# An antibody Fv against a conjugal transfer protein

Target, a conjugal transfer protein from an Anaerolineae bacterium: MYSTKCSSCSQPITLKTEEIREAVAEAEAQNFTHYQMPCPKCRRPVKIPVKLLKLKLPRQTSEPASEPGSESK

Starting Fv: VH: QVQLVQSGAEVVKPGASVKVSCKASGYTSSLYVIHWVRQAPGQGLEWIGSIDVKYGMTNYAQKFQGRATLTVDTSISTAYMELSRLRSDDTAVYYCTRTDSPTGNEMAVWGKGTTVTVSS VL: DIVMTQTPLSLSVTPGQPASISCKSSQSLLDSDGDNYLSWYLQKPGQSPQSLIYKASNRASGVPDRFSGSGSGTDFTLKISRVEAEDVGVYYCGQDFSTTYTFGSGTKVEIK

Backbone model:
């Protein structure tokens, strides 16, 4: 989960993991370093560095092979 | 590409209500705004209101406050505009349009329009 | 509400010649973020509107570079460097500075 505030009106903005994934995908498809979305209250652009969004994504668990002898979940 | 598919034409009587749908198809995120804009025959564009898809927050032009209701059903990616107490001067083409969040283009994608005819 | 005034109301242009459309707002559209919240749209005959320019000077996807937007604050201009037959239609400016959106009355562009 990523949390921030609108710089214009202080409206809290919270993105769930799937929303973060979608935002990163959209920004990277156009080679943007920042994702922007309209503030739900004042509609000014909320600009979020893609790098900060990526830090909130869980690691991909469906691709890497499990390490031998790892039993924890 | 994102496309906005609107419901079909409506013919309604004065005093009734109409509900127009706008379905997003193709890849789309939940981080966008839907605007509703109408155009009476031979006239310009008139903004009705907007709804934020994620938060459900709405804004209305003062002219439509109390008559227009904007809603969204995120499970089927569909926005709705309902207009009540219809009059003959509500006869228009009603468009939905959405933001392109990464660029900040506020009305980047437009539906084809829904013709609403108010006839006695 | 922010009043948007377009001039001229109609424009008849010889193909290949430039065209210019003015849009004036009743208050500044320049935000503290440095952007002007003014957009331009084209409605071709029988079609829905399409985005041309956003934030005063950015071309929307697929818009030819013969279209350009300029201006700041209250005065904005759309220019077409060489008008082509497919450019006919009604051009609208609109502001997305306020939470209550407004449009200009439109400028009809025809080929003569």
């Amino acid at each position: 989960m990523y949390s921030t505030k609108c710089s214009s009106c202080s409206q809290p903005i919270t993105l769930k993991t799937e929303e973060i994934r979608e935002a990163v995908a959209e920004a990277e498809a156009q080679n943007f370093t920042h994702y922007q979305m309209p503030c739900p209250k004042c509609r000014r652009p909320v600009k979020i560095p893609v790098k900060l969004l990526k830090l909130k994504l869980p690691r991909q668990t469906s691709e890497p092979a499990s390490e031998p002898g790892s039993e924890s979940k | 590409q994102v496309q906005l598919v609107q419901s079909g034409a409506e013919v309604v009587k004065p005093g009734a209500s109409v509900k127009v749908s706008c379905k997003a198809s193709g890849y789309t995120s939940s981080l966008y705004v839907i605007h509703w804009v109408r155009q009476a025959p031979g006239q310009g564009l008139e903004w009705i209101g907007s709804i934020d898809v994620k938060y459900g927050m709405t804004n209305y032009a003062q002219k439509f406050q109390g008559r227009a209701t904007l809603t969204v059903d995120t499970s089927i990616s569909t926005a709705y505009m309902e207009l009540s107490r219809l009059r003959s001067d509500d006869t228009a083409v009603y468009y939905c349009t959405r933001t392109d969040s990464p660029t900040g283009n506020e009305m980047a994608v437009w539906g084809k329009g829904t013709t609403v005819t108010v006839s006695s | 509400d922010i009043v948007m005034t377009q001039t001229p109301l109609s424009l008849s242009v010889t193909p290949g010649q430039p065209a210019s459309i003015s849009c004036k707002s009743s208050q500044s559209l320049l935000d503290s973020d440095g952007d002007n919240y003014l957009s331009w749209y084209l409605q071709k005959p029988g079609q829905s509107p399409q985005s041309l320019i956003y934030k005063a000077s950015n071309r929307a996807s697929g818009v030819p570079d013969r279209f350009s937007g300029s201006g700041s604050g209250t005065d904005f201009t759309l220019k077409i460097s060489r008008v082509e037959a497919e450019d006919v239609g009604v051009y609208y400016c609109g502001q997305d500075f306020s939470t209550t959106y407004t449009f200009g009355s439109g400028t009809k562009v025809e080929i003569k």

The site combined a helical face carrying target E19, E22 and E26, strands carrying target T14, Y35 to P38, R43, R44 and K47, and a loop around target P40. The heavy chain initially covered the acidic helix and target P38 and P40, while the light chain met the basic stretch from target R43 to K47.

All structures and binding effects described here came from computational prediction, and none from experiment. Numbering runs sequentially along each chain, and binder residues are labelled heavy or light.

## CDR-L1 and CDR-H3 along the strands

The light Y37R variant was predicted to bind about as strongly as the starting Fv, which remained the working design. The CDR-L1 tyrosine had rested against target P45, whereas arginine only grazed it. That ring contact seemed dispensable in this setting.

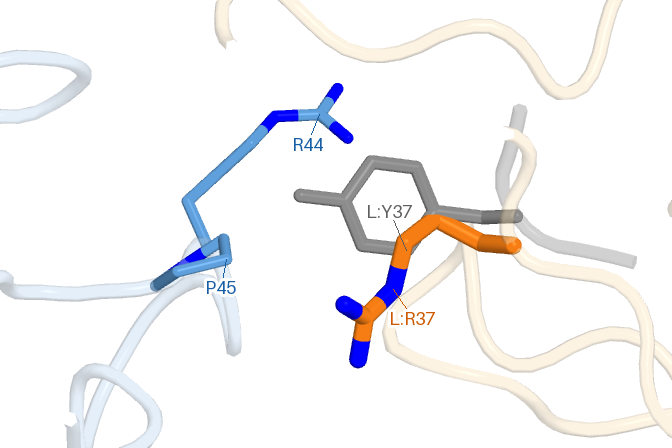
Light Y37R near target R44 and P45, with the old side chain gray, the new one orange and target residues blue. In every panel, a dashed line is a polar contact in that particular model; the text goes by what most predictions agree on, which may be fewer bonds.

In the presence of heavy G104D, predicted binding was greatly diminished. This CDR-H3 glycine had only brushed target Q36, and with aspartate the Fv could not be placed reliably. The loop may have needed glycine's flexibility or resisted the charge, but no contacts were available to tell. Glycine stayed.

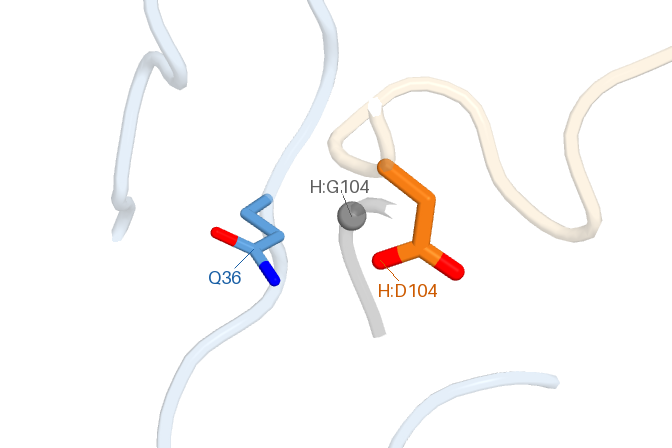
Heavy G104D, laid onto the earlier design's pose, beside target Q36.

## CDR-H2 and CDR-L3 around the target arginines

Heavy T58P was flagged for a large predicted affinity gain and entered the working design. The CDR-H2 threonine had made no consistent contact, and proline itself scarcely reached target R43. Around it, however, the backbones of heavy S50 and M57 gained hydrogen bonds to that arginine, and heavy V33 settled against it, while light D31 lost its packing with target R44. Proline restricts the backbone, so it may have shaped the loop to receive target R43.

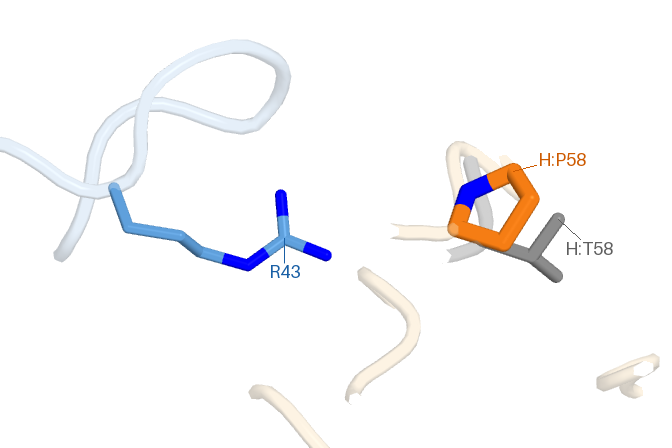
Heavy T58P beside target R43.

With light D96A, predicted binding went up, and the substitution was carried forward. This CDR-L3 position had made a backbone hydrogen bond to target R44 in the starting Fv, but by now neither aspartate nor alanine held a steady contact. The contacts did not explain the gain.

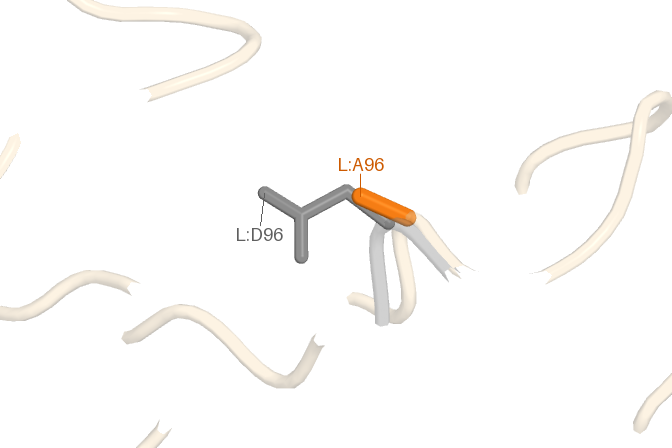
Light D96A, with no target residue close enough to be drawn.

## CDR-H2 between target T14 and R43

The heavy Y55F variant was predicted to bind less strongly than the working design and was dropped. Tyrosine had lain against target P40 while hydrogen bonding to the backbone of target T14. Phenylalanine kept the packing but lacked the hydroxyl for that bond, the likely reason for the loss. A contact gained between light T99 and target C42 did not compensate.

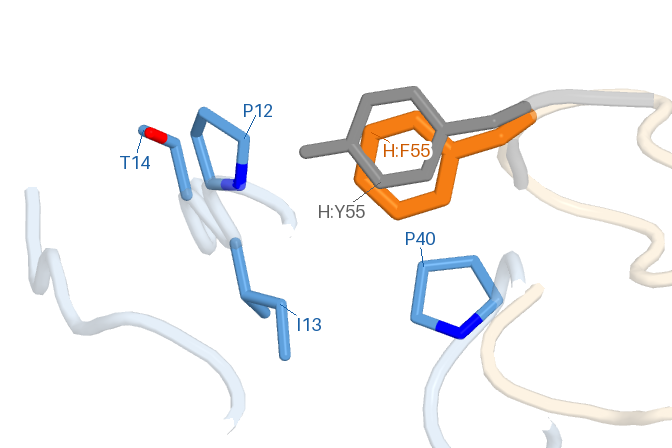
Heavy Y55F with target P12, I13, T14 and P40.

With heavy Y55N in place, modelled binding appeared sharply diminished, so tyrosine stayed. Asparagine also touched target P40 without bonding to target T14, presumably being too short. Heavy M57 lost contact with target Q11 and heavy S101 with target M37, although light T99 again met target C42. A polar group alone apparently could not replace a hydroxyl held at the end of a ring.

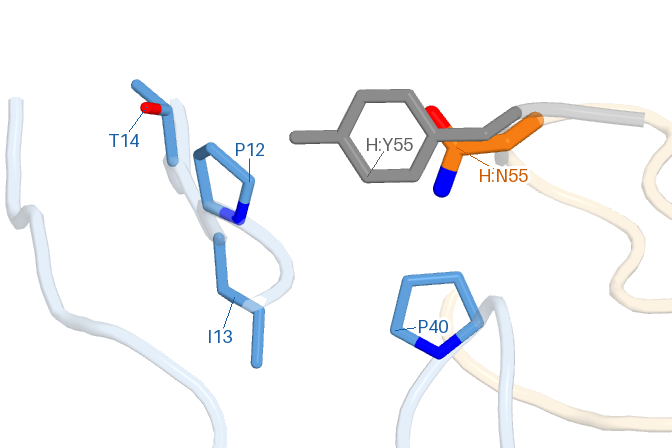
Heavy Y55N with target P12, I13, T14 and P40.

The reversion heavy P58T was flagged for a predicted affinity loss. Both residues only skimmed target R43, but threonine cost the heavy S50 backbone its bond to that arginine. Packing of heavy S101 with target M37 and light D33 with target K47 also went, while contacts appeared with target Q36, C42 and R44. This supported an indirect role for the proline, which was retained.

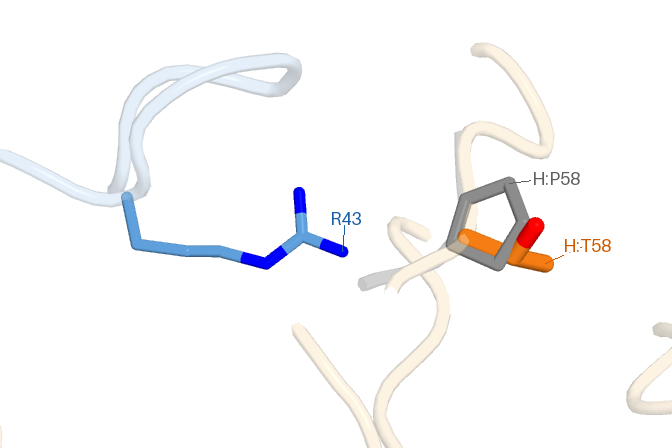
Heavy P58T beside target R43.

With heavy S50G and heavy Y55I together, computed binding went down steeply, and neither was kept. Glycine preserved the backbone bond to target R43 but removed the one from serine's hydroxyl. Isoleucine met target P40 but could not bond to target T14. Heavy V33, K54 and M57 also lost packing, although heavy N59 gained a bond to target R43. Each substitution removed a polar contact, and their shares of the loss could not be separated.

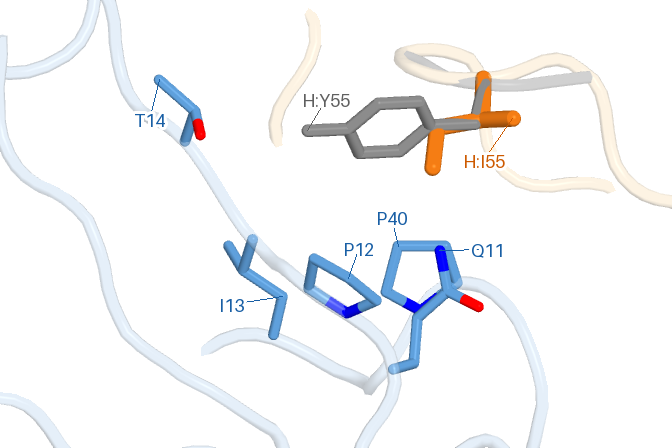
Heavy Y55I with target Q11, P12, I13, T14 and P40.

## CDR-H3 and its neighbouring loops

The variant combining heavy G104Y and light D33W was expected to bind less strongly and was set aside. Where glycine had hardly reached target Q36, tyrosine spread across target Q36, M37, P38 and P45 and bonded to the backbone of target R43. In CDR-L1, tryptophan stayed against target K47 but gave up aspartate's salt bridge. The lost charge pair or the replaced glycine may have outweighed the added contact surface.

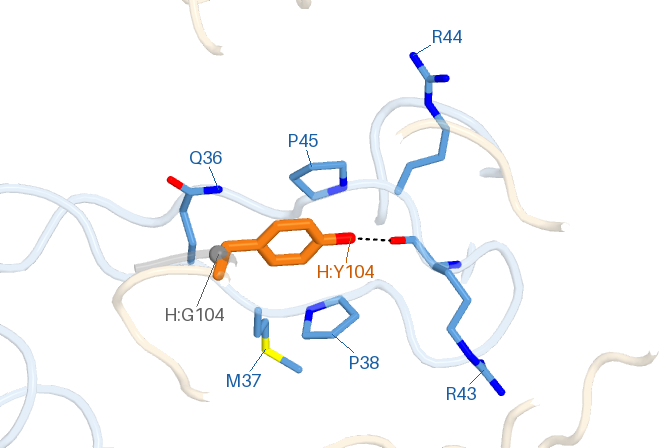
Heavy G104Y among target Q36, M37, P38, R43, R44 and P45.

In the presence of heavy Y55K and heavy S101F, predicted binding was far weaker, and the pair was discarded. The serine had nestled against target Y35 and M37, its backbone bonded to that of target Q36. The variant gave no trustworthy arrangement to inspect. Phenylalanine may have crowded the strand, but earlier replacements of heavy Y55 had been costly on their own.

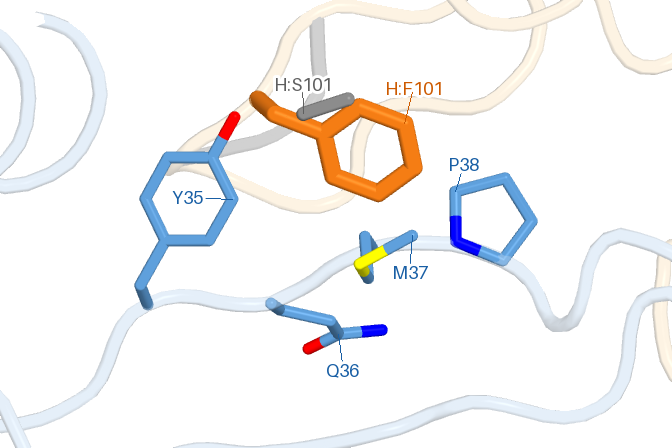
Heavy S101F, laid onto the earlier design's pose, with target Y35, Q36, M37 and P38.

Heavy S101T with light Y101A was flagged for a predicted affinity gain, and both joined the working design. Threonine kept serine's contact with target M37 and hydrogen bonded to target Y35, though the backbone bond to target Q36 was no longer seen. In CDR-L3, alanine removed what had become a marginal touch on target R43.

The light chain's other contacts also shifted. Light D31 moved its salt bridge from target R44 to K47, light Y37 bonded to that lysine, and light F97 met target P45. Light D33 lost its packing with target K47, and light K55 no longer sat near that like charge. Better charge pairing may have helped, but neither substitution could be credited alone.

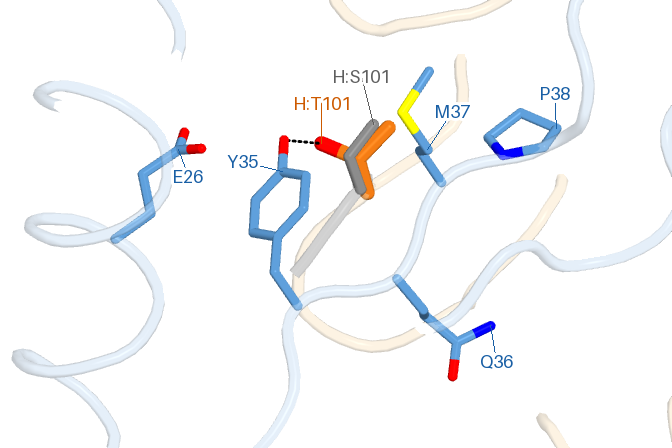
Heavy S101T with target E26, Y35, Q36, M37 and P38.

With heavy D52V and heavy T103S, modelled binding fell a long way, and both were rejected. Serine maintained threonine's contact with target F32, while valine retained little of aspartate's contact with target P40. Heavy V33 lost its packing with target R43, heavy S50 its backbone bond to that arginine, and heavy Y55 its bond to target T14. Light K55 again approached target K47. The pattern suggested a disturbed CDR-H2, although neither substitution was tried alone.

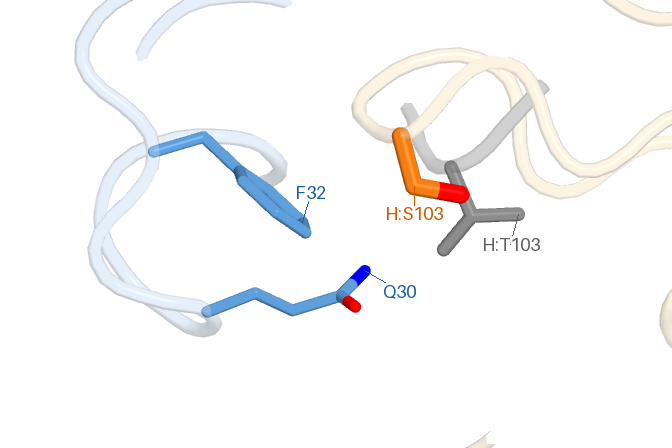
Heavy T103S near target Q30 and F32.

The variant carrying heavy V33H and heavy T103I was predicted to bind much less strongly and was not kept. The CDR-H1 valine had fitted against target P38 and R43, and the threonine against target F32. No dependable complex emerged for the variant. Histidine may have been too bulky for valine's space, but the cause remained unresolved.

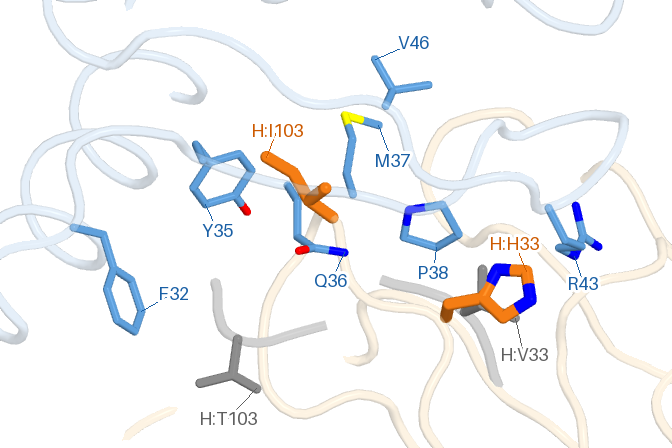
Heavy T103I and V33H, laid onto the earlier design's pose, with target residues including F32, Y35, P38 and R43.

## CDR-H1 at the acidic helix

In the presence of heavy Y27H and heavy S29N, predicted binding appeared essentially unaffected, and the working design stood. Histidine lost tyrosine's packing and hydrogen bond with target E22. Asparagine, replacing a loosely engaged serine, lay against target E22 and bonded to target E26 and Y35. The two effects may have cancelled.

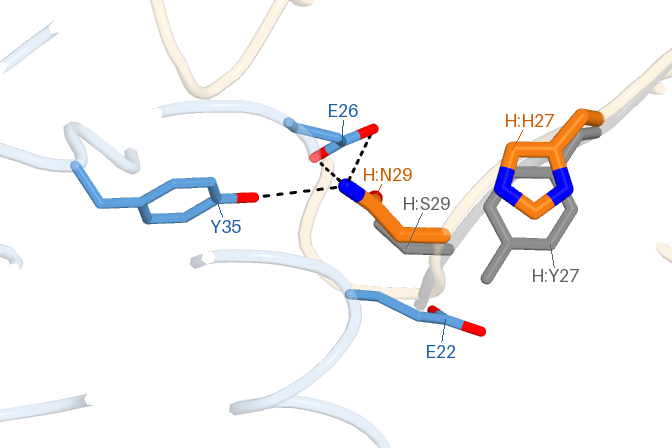
Heavy S29N and Y27H with target E22, E26 and Y35.

## The light chain from target C42 to K47

Light D31P with light T99I was flagged for a large predicted affinity loss and was dropped. Proline removed the salt bridge to target K47 and only grazed target R44. Isoleucine lost threonine's bond to the backbone of target C42, while its own backbone bonded to target R43. Farther away, heavy S30 lost its bond to target E19, and heavy S50 and M57 their backbone bonds to target R43. Either substitution may have shifted how the whole Fv sat.

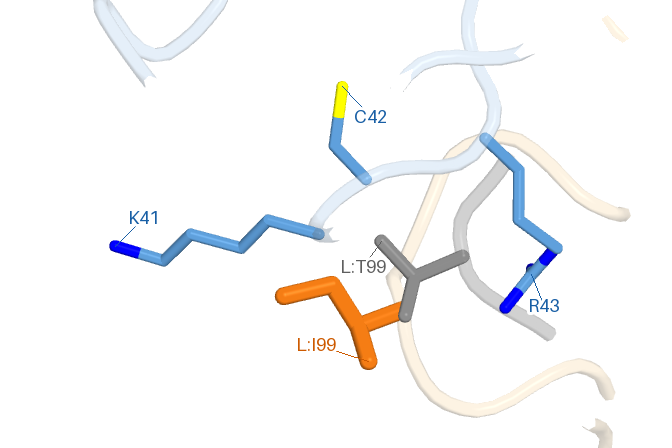
Light T99I with target K41, C42 and R43.

With light S98T, computed binding stayed about level, and serine was retained. Both residues sat at the fringe of target C42 and R43, where an extra methyl group seemed to matter little. Light T99 exchanged its bond to target C42 for packing, and heavy K54 gained contact with target L15.

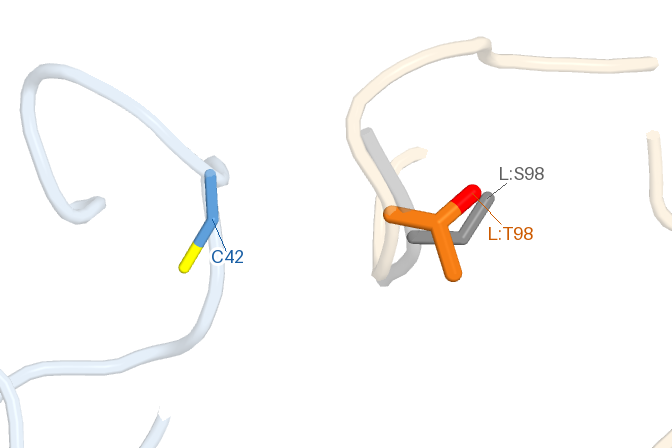
Light S98T beside target C42.

## CDR-H2 at target E19

The heavy K54R variant was predicted to bind less strongly, so lysine stayed. Arginine preserved the hydrogen bond to the backbone of target T14 and the packing and salt bridge with target E19, and it added contact with target L15. These contacts did not account for the loss.

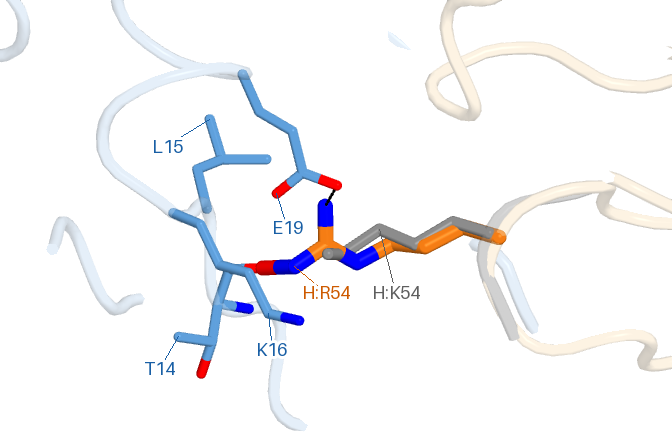
Heavy K54R with target T14, L15, K16 and E19.

## The whole interface

The best design carried heavy T58P, heavy S101T, light D96A and light Y101A. It was predicted to bind far more strongly than the starting Fv, with a confidently modelled interface.

Final Fv: VH: QVQLVQSGAEVVKPGASVKVSCKASGYTSSLYVIHWVRQAPGQGLEWIGSIDVKYGMPNYAQKFQGRATLTVDTSISTAYMELSRLRSDDTAVYYCTRTDTPTGNEMAVWGKGTTVTVSS VL: DIVMTQTPLSLSVTPGQPASISCKSSQSLLDSDGDNYLSWYLQKPGQSPQSLIYKASNRASGVPDRFSGSGSGTDFTLKISRVEAEDVGVYYCGQAFSTTATFGSGTKVEIK

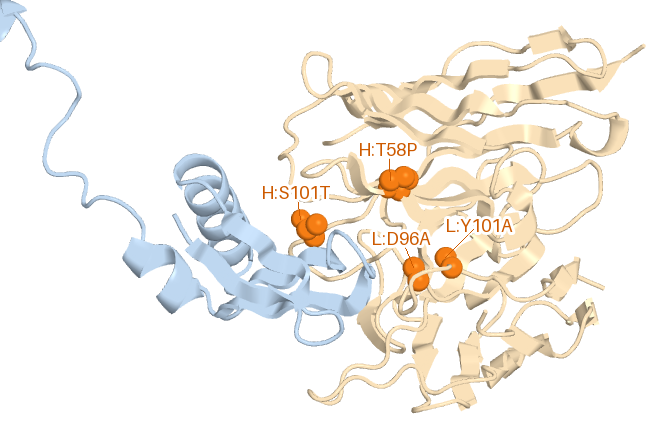
The final complex, with the target pale blue, the binder pale orange and side chains that differ from the start as orange spheres.

The predictions favored a CDR-H2 with proline at heavy 58, which seemed to help heavy V33, S50 and M57 gather around target R43. They preferred tyrosine at heavy 55, spanning target P40 and the T14 backbone, and lysine over arginine at heavy 54, beside target E19. In CDR-H3, they favored glycine at heavy 104 and a small hydroxyl-bearing residue at heavy 101, against target Y35 and M37, though threonine there was tried only alongside light Y101A.

On the light chain, the favored design placed the acidic light D31, D33 and D35 around target K47, a threonine hydroxyl at light 99 by the backbone of target C42, and alanine at light 96. The predictions argued against replacing heavy Y55 or putting aspartate at heavy 104. On the weaker evidence of paired substitutions, they also discouraged bulk at heavy 33 or 101 and removing polar side chains at heavy 50 or 52 and light 31, 33 or 99.